# Side-chain substitutions in a minibinder directed at KdsC

A surface that mixes charged, aromatic and aliphatic groups poses a chemical dilemma: a binder must cover nonpolar patches while replacing the hydrogen bonds of any water it displaces. The site considered here, formed by helix, strand and loop residues of 3-deoxy-D-manno-octulosonate 8-phosphate phosphatase KdsC, is such a surface. All structures and effects on binding described below are computed, and none is measured.

Target sequence: MSVNDLPADIHERAARVRLAVFDVDGVLTDGRLWFAEDGRELKAFYVHDGLGLKRLLANGIEVAIITSRISHLVTERMAELGVAHVYQGQEHKLACFEKLCHALKLDPTQACYTGDDLPDLPVMRQVGLSIAVANAHPWVSEHAHWRTERAGGAGAVREVCDLLLRAQGKAEAELKNYL

Starting 63-residue minibinder: MIVYEAKSKEKAEKIVKQFQAHLERAAKRRGKTFKIKSYTIEQDPEDPSRYEVTIILEKVRKQ

Predicted starting complex, target first:
Amino acid sequence: MSVNDLPADIHERAARVRLAVFDVDGVLTDGRLWFAEDGRELKAFYVHDGLGLKRLLANGIEVAIITSRISHLVTERMAELGVAHVYQGQEHKLACFEKLCHALKLDPTQACYTGDDLPDLPVMRQVGLSIAVANAHPWVSEHAHWRTERAGGAGAVREVCDLLLRAQGKAEAELKNYL
Amino acid sequence: MIVYEAKSKEKAEKIVKQFQAHLERAAKRRGKTFKIKSYTIEQDPEDPSRYEVTIILEKVRKQ
């Protein structure tokens, strides 16, 4: 769907976003847990999501990660991308989100949150734009403003990044940098 | 800035130690990436069982 075909409500919400917040497992990844034989966990990130996140940052849209798990792979990947707000081990994501908004002096209506499962709902119900990935639990999708066509770990996050840039009139300029 | 929540000071300190070890392994296997510039461990004044670990990274410069 092109930005010109977006519901006006979604376009308006996306245009206000100054902070894009993402879950990790099931959003930046496909939600599968991978264990190495030596007992270490593995994660697979999608490279298209990485560029999308970099382009948000370059256009003045802040990016944050809030996850209930702890993985140093997440820390390393986000550092590579230049994502400065990475919150791990967060048992109560809403409290974390509220502190983040306060620190950045942002109203929750200026944030979007992309999630896939029930622990994401408390935040999703507070943000100006809530997005469920294609593989999200149906109960999460039912309470989201928008649902991606792509699944987590397979381009859902890139789709969100592109949506925000298009809604804010930034997408054409970004493409021209590569033509 | 990377922030972790932990349920004890011991777990908070372990997070920092484990991440330092991870960075050292990554440097050996994939070359220099990042190092810990500084960190803090603070107890939540509203919940004494909750600790917040904040880690600041810096990119390792090529020489």

The starting design has no reliably predicted binding mode. Substitutions always refer to the binder, and each design is built on, and compared with, the best design so far.

## p.Phe19Asn and p.Arg30Leu

The pair p.Phe19Asn and p.Arg30Leu scores below the starting design. Helix 1 loses an aromatic ring and a positive charge, but neither version docks convincingly, so no contact explains the decline.

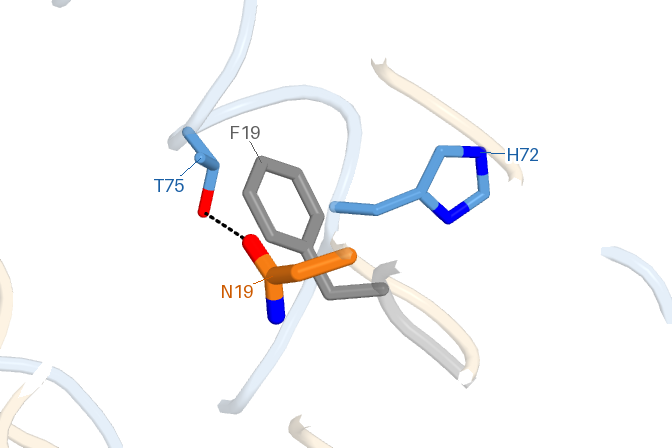
Close-up of p.Phe19Asn with target His72 and Thr75, showing the old side chain in gray, the new one in orange and target residues in blue. These views use one predicted model apiece and draw its polar contacts as dashes; the description keeps to bonds found in a majority of the models.

## p.Met1Pro

With p.Met1Pro, the score is essentially unchanged. A rigid ring replaces the flexible side chain at the start of strand 1, yet the binding mode stays uncertain and the starting design is retained.

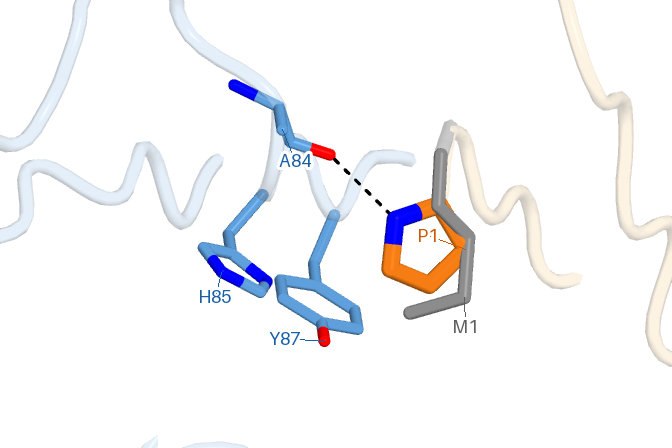
The p.Met1Pro substitution with target Ala84, His85 and Tyr87.

## p.Val3Phe

The calculation disfavors p.Val3Phe. It exchanges a β-branched residue, well suited to strand 1, for a bulky aromatic one. Without a dependable complex, the cause remains unknown.

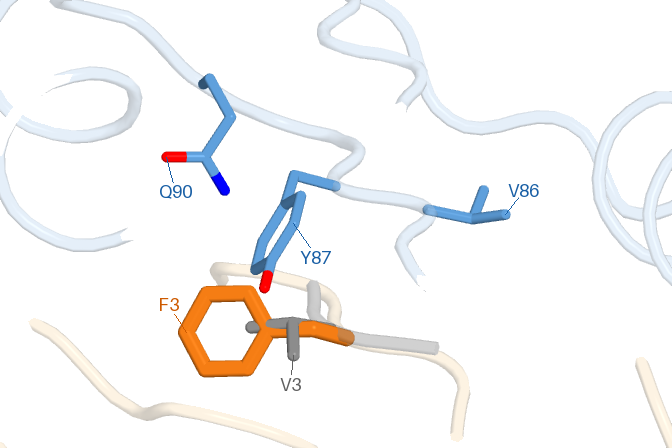
The p.Val3Phe substitution with target Val86, Tyr87 and Gln90.

## p.Tyr4Arg, p.Phe19Ile and p.Phe34Pro

Together, p.Tyr4Arg, p.Phe19Ile and p.Phe34Pro underperform in silico. They remove aromatic rings from strand 1, helix 1 and strand 2, respectively. Proline lacks the amide hydrogen used in strand pairing and may disturb the fold, but there is still no credible complex to inspect.

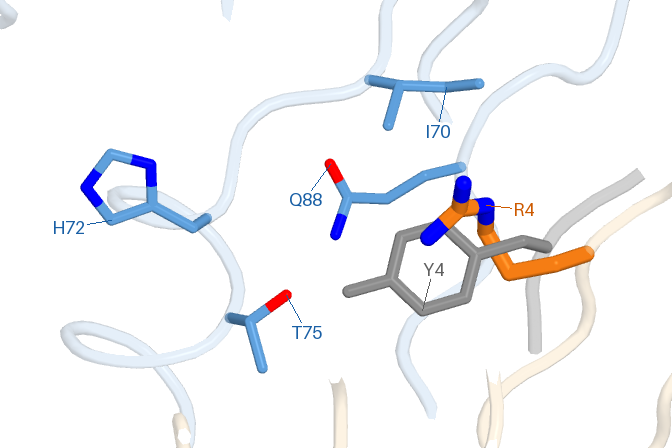
The p.Tyr4Arg substitution with target Ile70, His72, Thr75 and Gln88.

## p.Met1Pro, p.Glu5Asn and p.Pro45Glu

Combining p.Met1Pro, p.Glu5Asn and p.Pro45Glu gives a far better predicted binder, which becomes the best design so far. A defined complex emerges, with strand 1 paired to a target strand. Binder Pro1 rests against target His85 and Tyr87 and forms a main-chain hydrogen bond with Val86, while binder Asn5 pairs likewise with target Gln88. Glu45, in a binder loop, makes no persistent contact.

Removing the charge at position 5 may ease the approach to target Glu91. Pro1 alone was insufficient, however, and the three contributions cannot be separated.

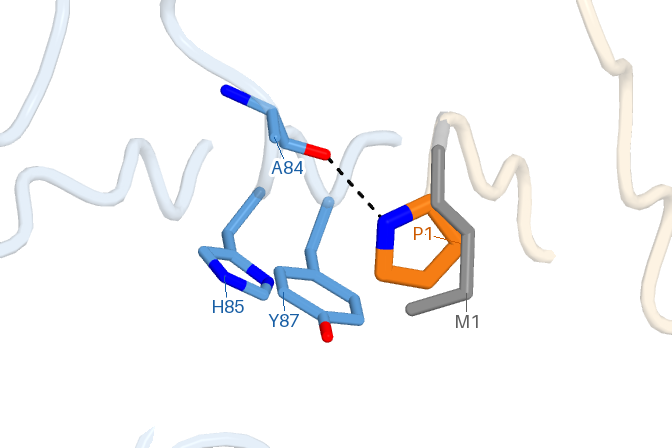
The p.Met1Pro substitution with target Ala84, His85 and Tyr87.

## p.His22Arg and p.Arg50Gly

The design carrying p.His22Arg and p.Arg50Gly is inferior by the score. In helix 1, His22 lies against target His72 and hydrogen-bonds to Glu76; arginine makes that bond a salt bridge and also reaches Leu73. In the loop, Gly50 gives up arginine's salt bridge to target Glu91 and hydrogen bond to the Gly89 backbone. Binder Asn5 gains a hydrogen bond to target Gln90. Glycine may loosen the loop, although either substitution could be responsible.

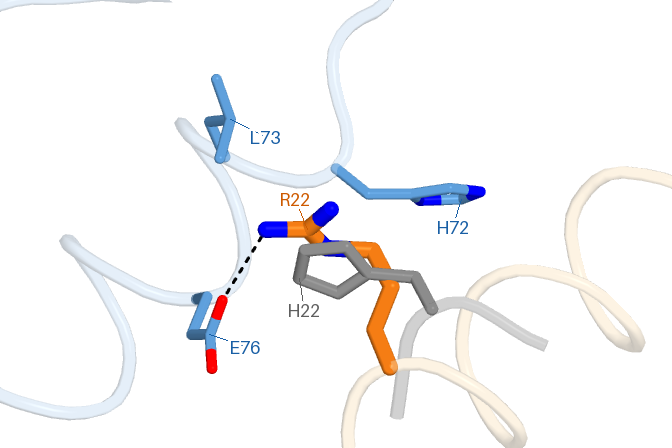
The p.His22Arg substitution with target His72, Leu73 and Glu76.

## p.Ala26Leu and p.Phe34Tyr

Introducing p.Ala26Leu and p.Phe34Tyr yields a far poorer predicted binder, with no reliable docking. Beforehand, Ala26 in helix 1 grazes target Glu76, and Phe34 in strand 2 covers target Ala79 and Glu80. Both side chains grow, so crowding against the target helix is plausible.

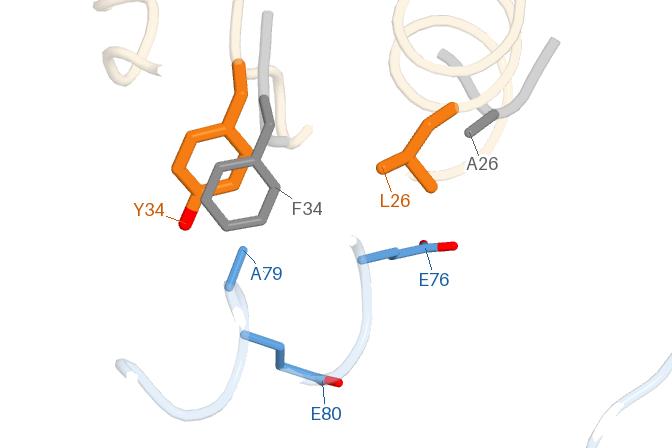
The p.Phe34Tyr and p.Ala26Leu substitutions with target Glu76, Ala79 and Glu80.

## p.Glu46Asp and p.Arg50Pro

The loop substitutions p.Glu46Asp and p.Arg50Pro outperform the best design so far in silico and are carried forward. Neither new residue holds a lasting contact: Glu46's marginal approach to target Ala95 and Lys99 disappears, as do Arg50's bonds to Gly89 and Glu91. Instead, binder Asp44 forms a salt bridge with target Lys99, Pro48 settles against Glu91, and Asn5 hydrogen-bonds to Gln90.

Arg50's contacts are evidently dispensable here. Proline, unlike glycine, may hold the loop in a useful shape, though Asp46 could also contribute.

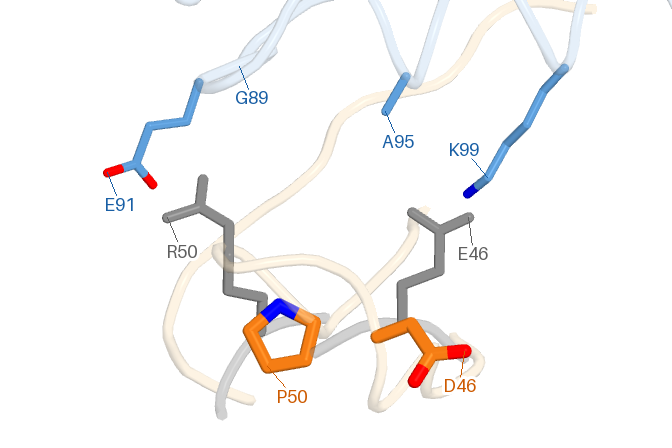
The p.Arg50Pro and p.Glu46Asp substitutions with target Gly89, Glu91, Ala95 and Lys99.

## p.Gln18Ile, p.Phe19Met and p.Pro48Lys

The set p.Gln18Ile, p.Phe19Met and p.Pro48Lys is strongly disfavored by the calculation, and the complex becomes uncertain. In helix 1, Gln18 only brushes target His72, whereas Phe19 sits against His72 and Thr75 and hydrogen-bonds to His72 through its backbone. Loop residue Pro48 meets target Glu91 and His92. Flexible replacements at two packing positions may be costly, but no single cause is isolated.

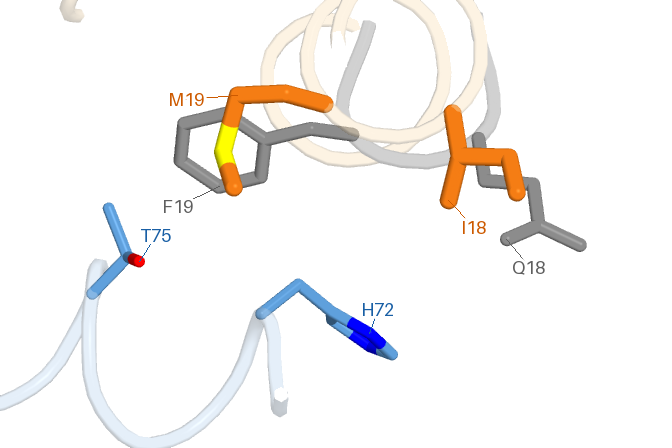
The p.Phe19Met and p.Gln18Ile substitutions with target His72 and Thr75.

## p.Tyr4Arg

On its own, p.Tyr4Arg scores far below the best design so far and leaves no dependable binding mode. Tyr4 projects from strand 1 onto target Ile70 and Gln88 and hydrogen-bonds to Thr75. Arginine can donate hydrogen bonds too, but presumably cannot replace a neutral ring with a fixed hydroxyl in this partly nonpolar setting.

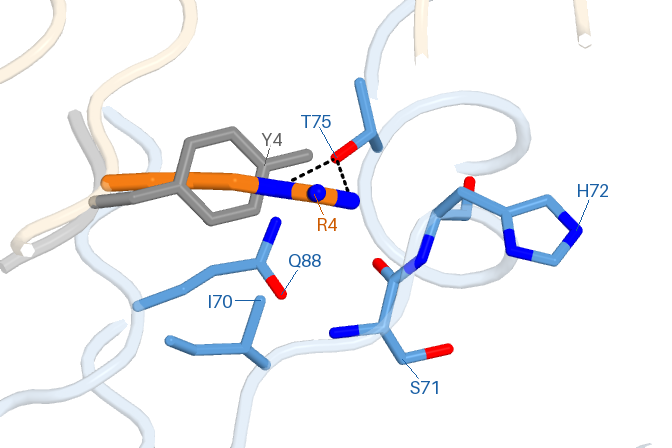
The p.Tyr4Arg substitution with target Ile70, Ser71, His72, Thr75 and Gln88.

## p.Val3Ile and p.Lys7Glu

Pairing p.Val3Ile with p.Lys7Glu makes the design far inferior by the score. Ile3 keeps valine's main-chain bonds to target Val86 and Gln88 and its packing on Tyr87, although binder Pro1 loses touch with that ring. Binder His22 gains packing against target Glu76. In the loop, Glu7 forfeits lysine's salt bridge to target Glu91. Charge reversal beside a carboxylate is the likelier cause, though the larger Ile3 may share the cost.

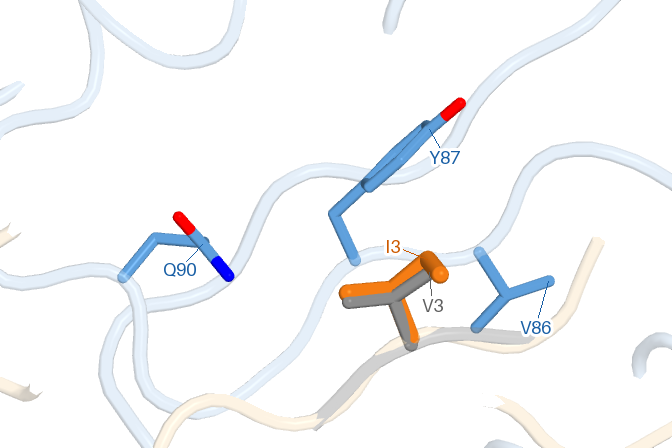
The p.Val3Ile substitution with target Val86, Tyr87 and Gln90.

## p.Arg25Lys

The substitution p.Arg25Lys scores level with the best design so far and is not adopted. Arg25 in helix 1 lies near the like charge of target Arg40, whereas lysine has no stable partner. Binder His22 again packs against target Glu76. Neither change appears to matter much.

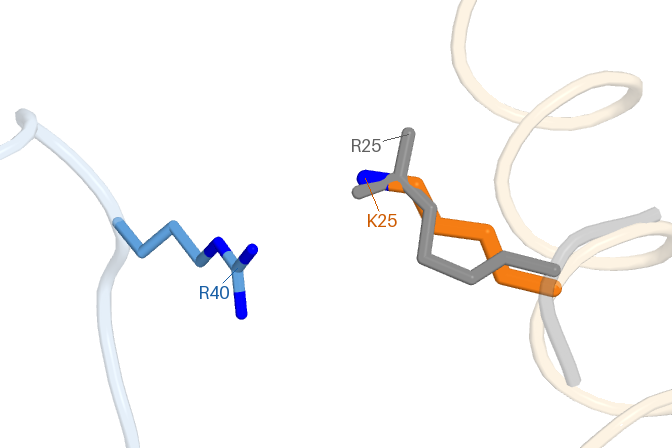
The p.Arg25Lys substitution with target Arg40.

## p.Arg25Leu, p.Phe34Tyr and p.Leu57Met

The calculation is indifferent to p.Arg25Leu, p.Phe34Tyr and p.Leu57Met together, and they are set aside. Leu25 removes the charge near target Arg40. Tyr34 keeps contact with target Ala79 but not Glu80, which forms a salt bridge with binder Lys32. In strand 3, Met57 packs against Ala79, where leucine only skimmed it and Thr75.

Gains and losses may cancel. Tyrosine's tolerance here casts suspicion on Leu26 in the earlier pairing, although the backgrounds differ.

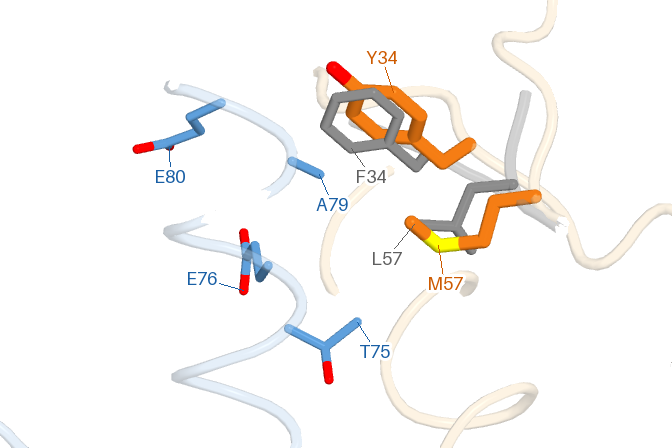
The p.Phe34Tyr and p.Leu57Met substitutions with target Thr75, Glu76, Ala79 and Glu80.

## p.Phe34Asn and p.Ser49Asn

With p.Phe34Asn and p.Ser49Asn, the design underperforms in silico. Asn34 scarcely reaches target Ala79, whereas phenylalanine covers both Ala79 and Glu80. In the loop, Asn49 replaces serine's faint contacts with target Gly89 and Glu91 by a hydrogen bond to the Gly89 backbone. The lost aromatic packing probably outweighs that bond.

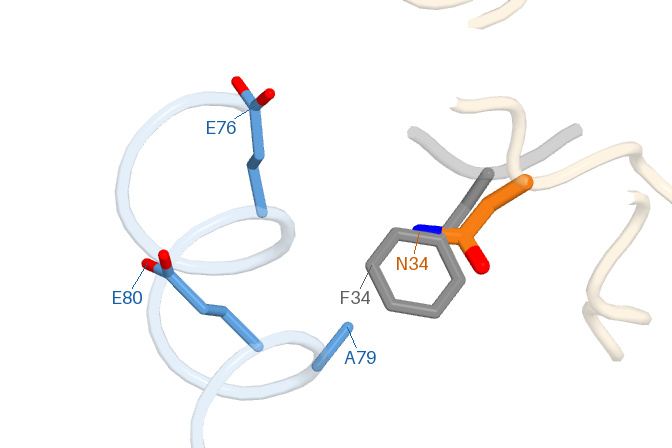
The p.Phe34Asn substitution with target Glu76, Ala79 and Glu80.

## p.Lys7Gln, p.Ala26Val and p.Leu57Phe

The combination of p.Lys7Gln, p.Ala26Val and p.Leu57Phe scores far below the best design so far and no longer docks convincingly. Glutamine removes the charge that pairs with target Glu91, while valine and phenylalanine add bulk near target Glu76 and near Thr75 and Ala79, respectively. This echoes earlier declines involving positions 7 and 26 without isolating either.

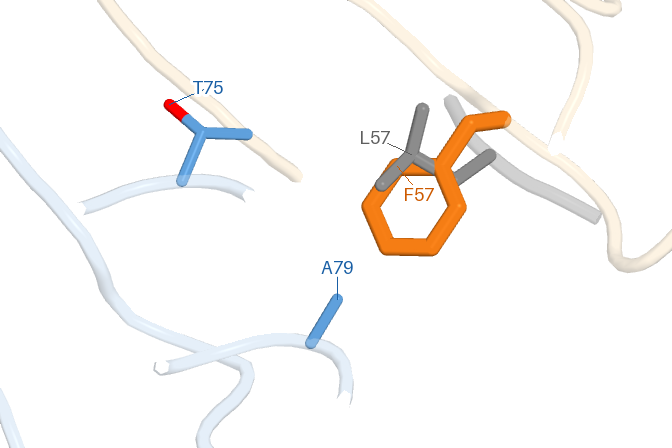
The p.Leu57Phe substitution with target Thr75 and Ala79.

## p.Phe19Leu

The calculation favors p.Phe19Leu, which is carried forward. Leucine preserves both the packing of this helix 1 position against target His72 and Thr75 and its backbone hydrogen bond to His72. Binder His22 adds packing against target Glu76, but that also occurred in designs that did not improve. Leucine may simply fit more snugly; the contacts do not settle the matter.

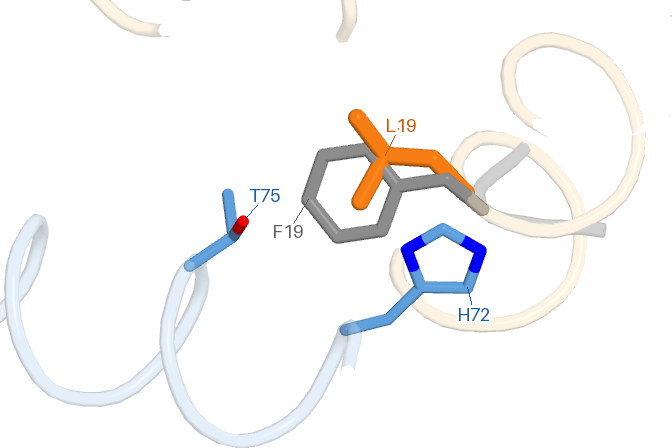
The p.Phe19Leu substitution with target His72 and Thr75.

## p.Leu23Phe and p.Arg61Glu

Adding p.Leu23Phe and p.Arg61Glu leaves the score about the same, so neither is kept. Phe23 in helix 1 reaches target Glu76, which leucine does not, while loop position 61 stays unengaged with either charge. The extra contact brings no evident benefit.

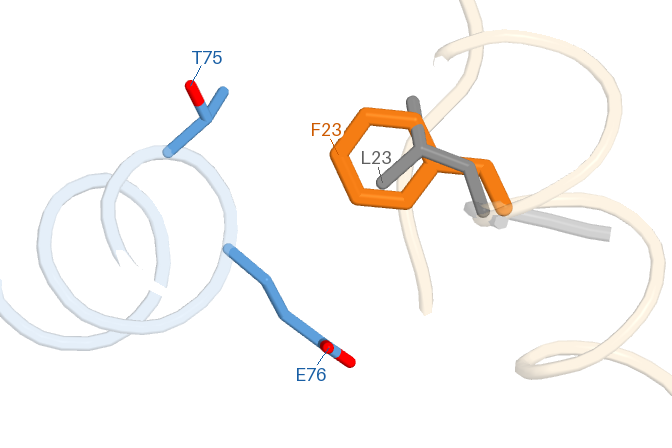
The p.Leu23Phe substitution with target Thr75 and Glu76.

## The resulting design and the site's preferences

The best design overall carries p.Met1Pro, p.Glu5Asn, p.Phe19Leu, p.Pro45Glu, p.Glu46Asp and p.Arg50Pro. It scores far above the start and has a confidently modelled interface.

Final sequence: PIVYNAKSKEKAEKIVKQLQAHLERAAKRRGKTFKIKSYTIEQDEDDPSPYEVTIILEKVRKQ

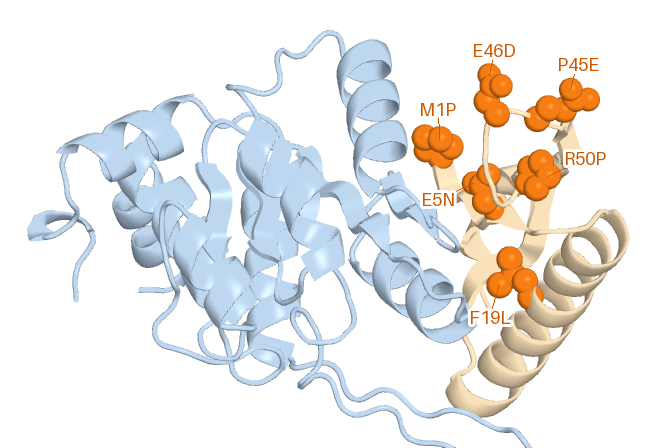
The whole final complex, with the target in pale blue, the binder in pale orange and side chains that differ from the start as orange spheres.

The predictions favor a binder strand whose positions 1, 3 and 5 pair with the backbone of target Val86 and Gln88. Pro1 and Val3 cover target Tyr87, and neutral Asn5 bonds to Gln90. Tyr4 has the clearest individual support, combining ring packing on target Ile70, His72 and Gln88 with hydrogen bonds to His72 and Thr75.

Along the target helix, the models favor aliphatic Leu19 against His72 and Thr75, hydrogen-bonding His22 beside Glu76, and an aromatic residue at position 34 over Ala79. Complementary charges surround these contacts: binder Lys7 with target Glu91, Arg30 with Glu76 and Glu80, and Asp44 with Lys99. The preferred loop includes Pro48, against target Glu91 and His92, and Pro50, which may act through shape.

The calculations argue against arginine at position 4. Less certainly, since these changes came in combinations, they discourage losing the positive charge at 7, enlarging Ala26, or placing a small polar residue at 34. An added contact does not by itself ensure a better predicted binder.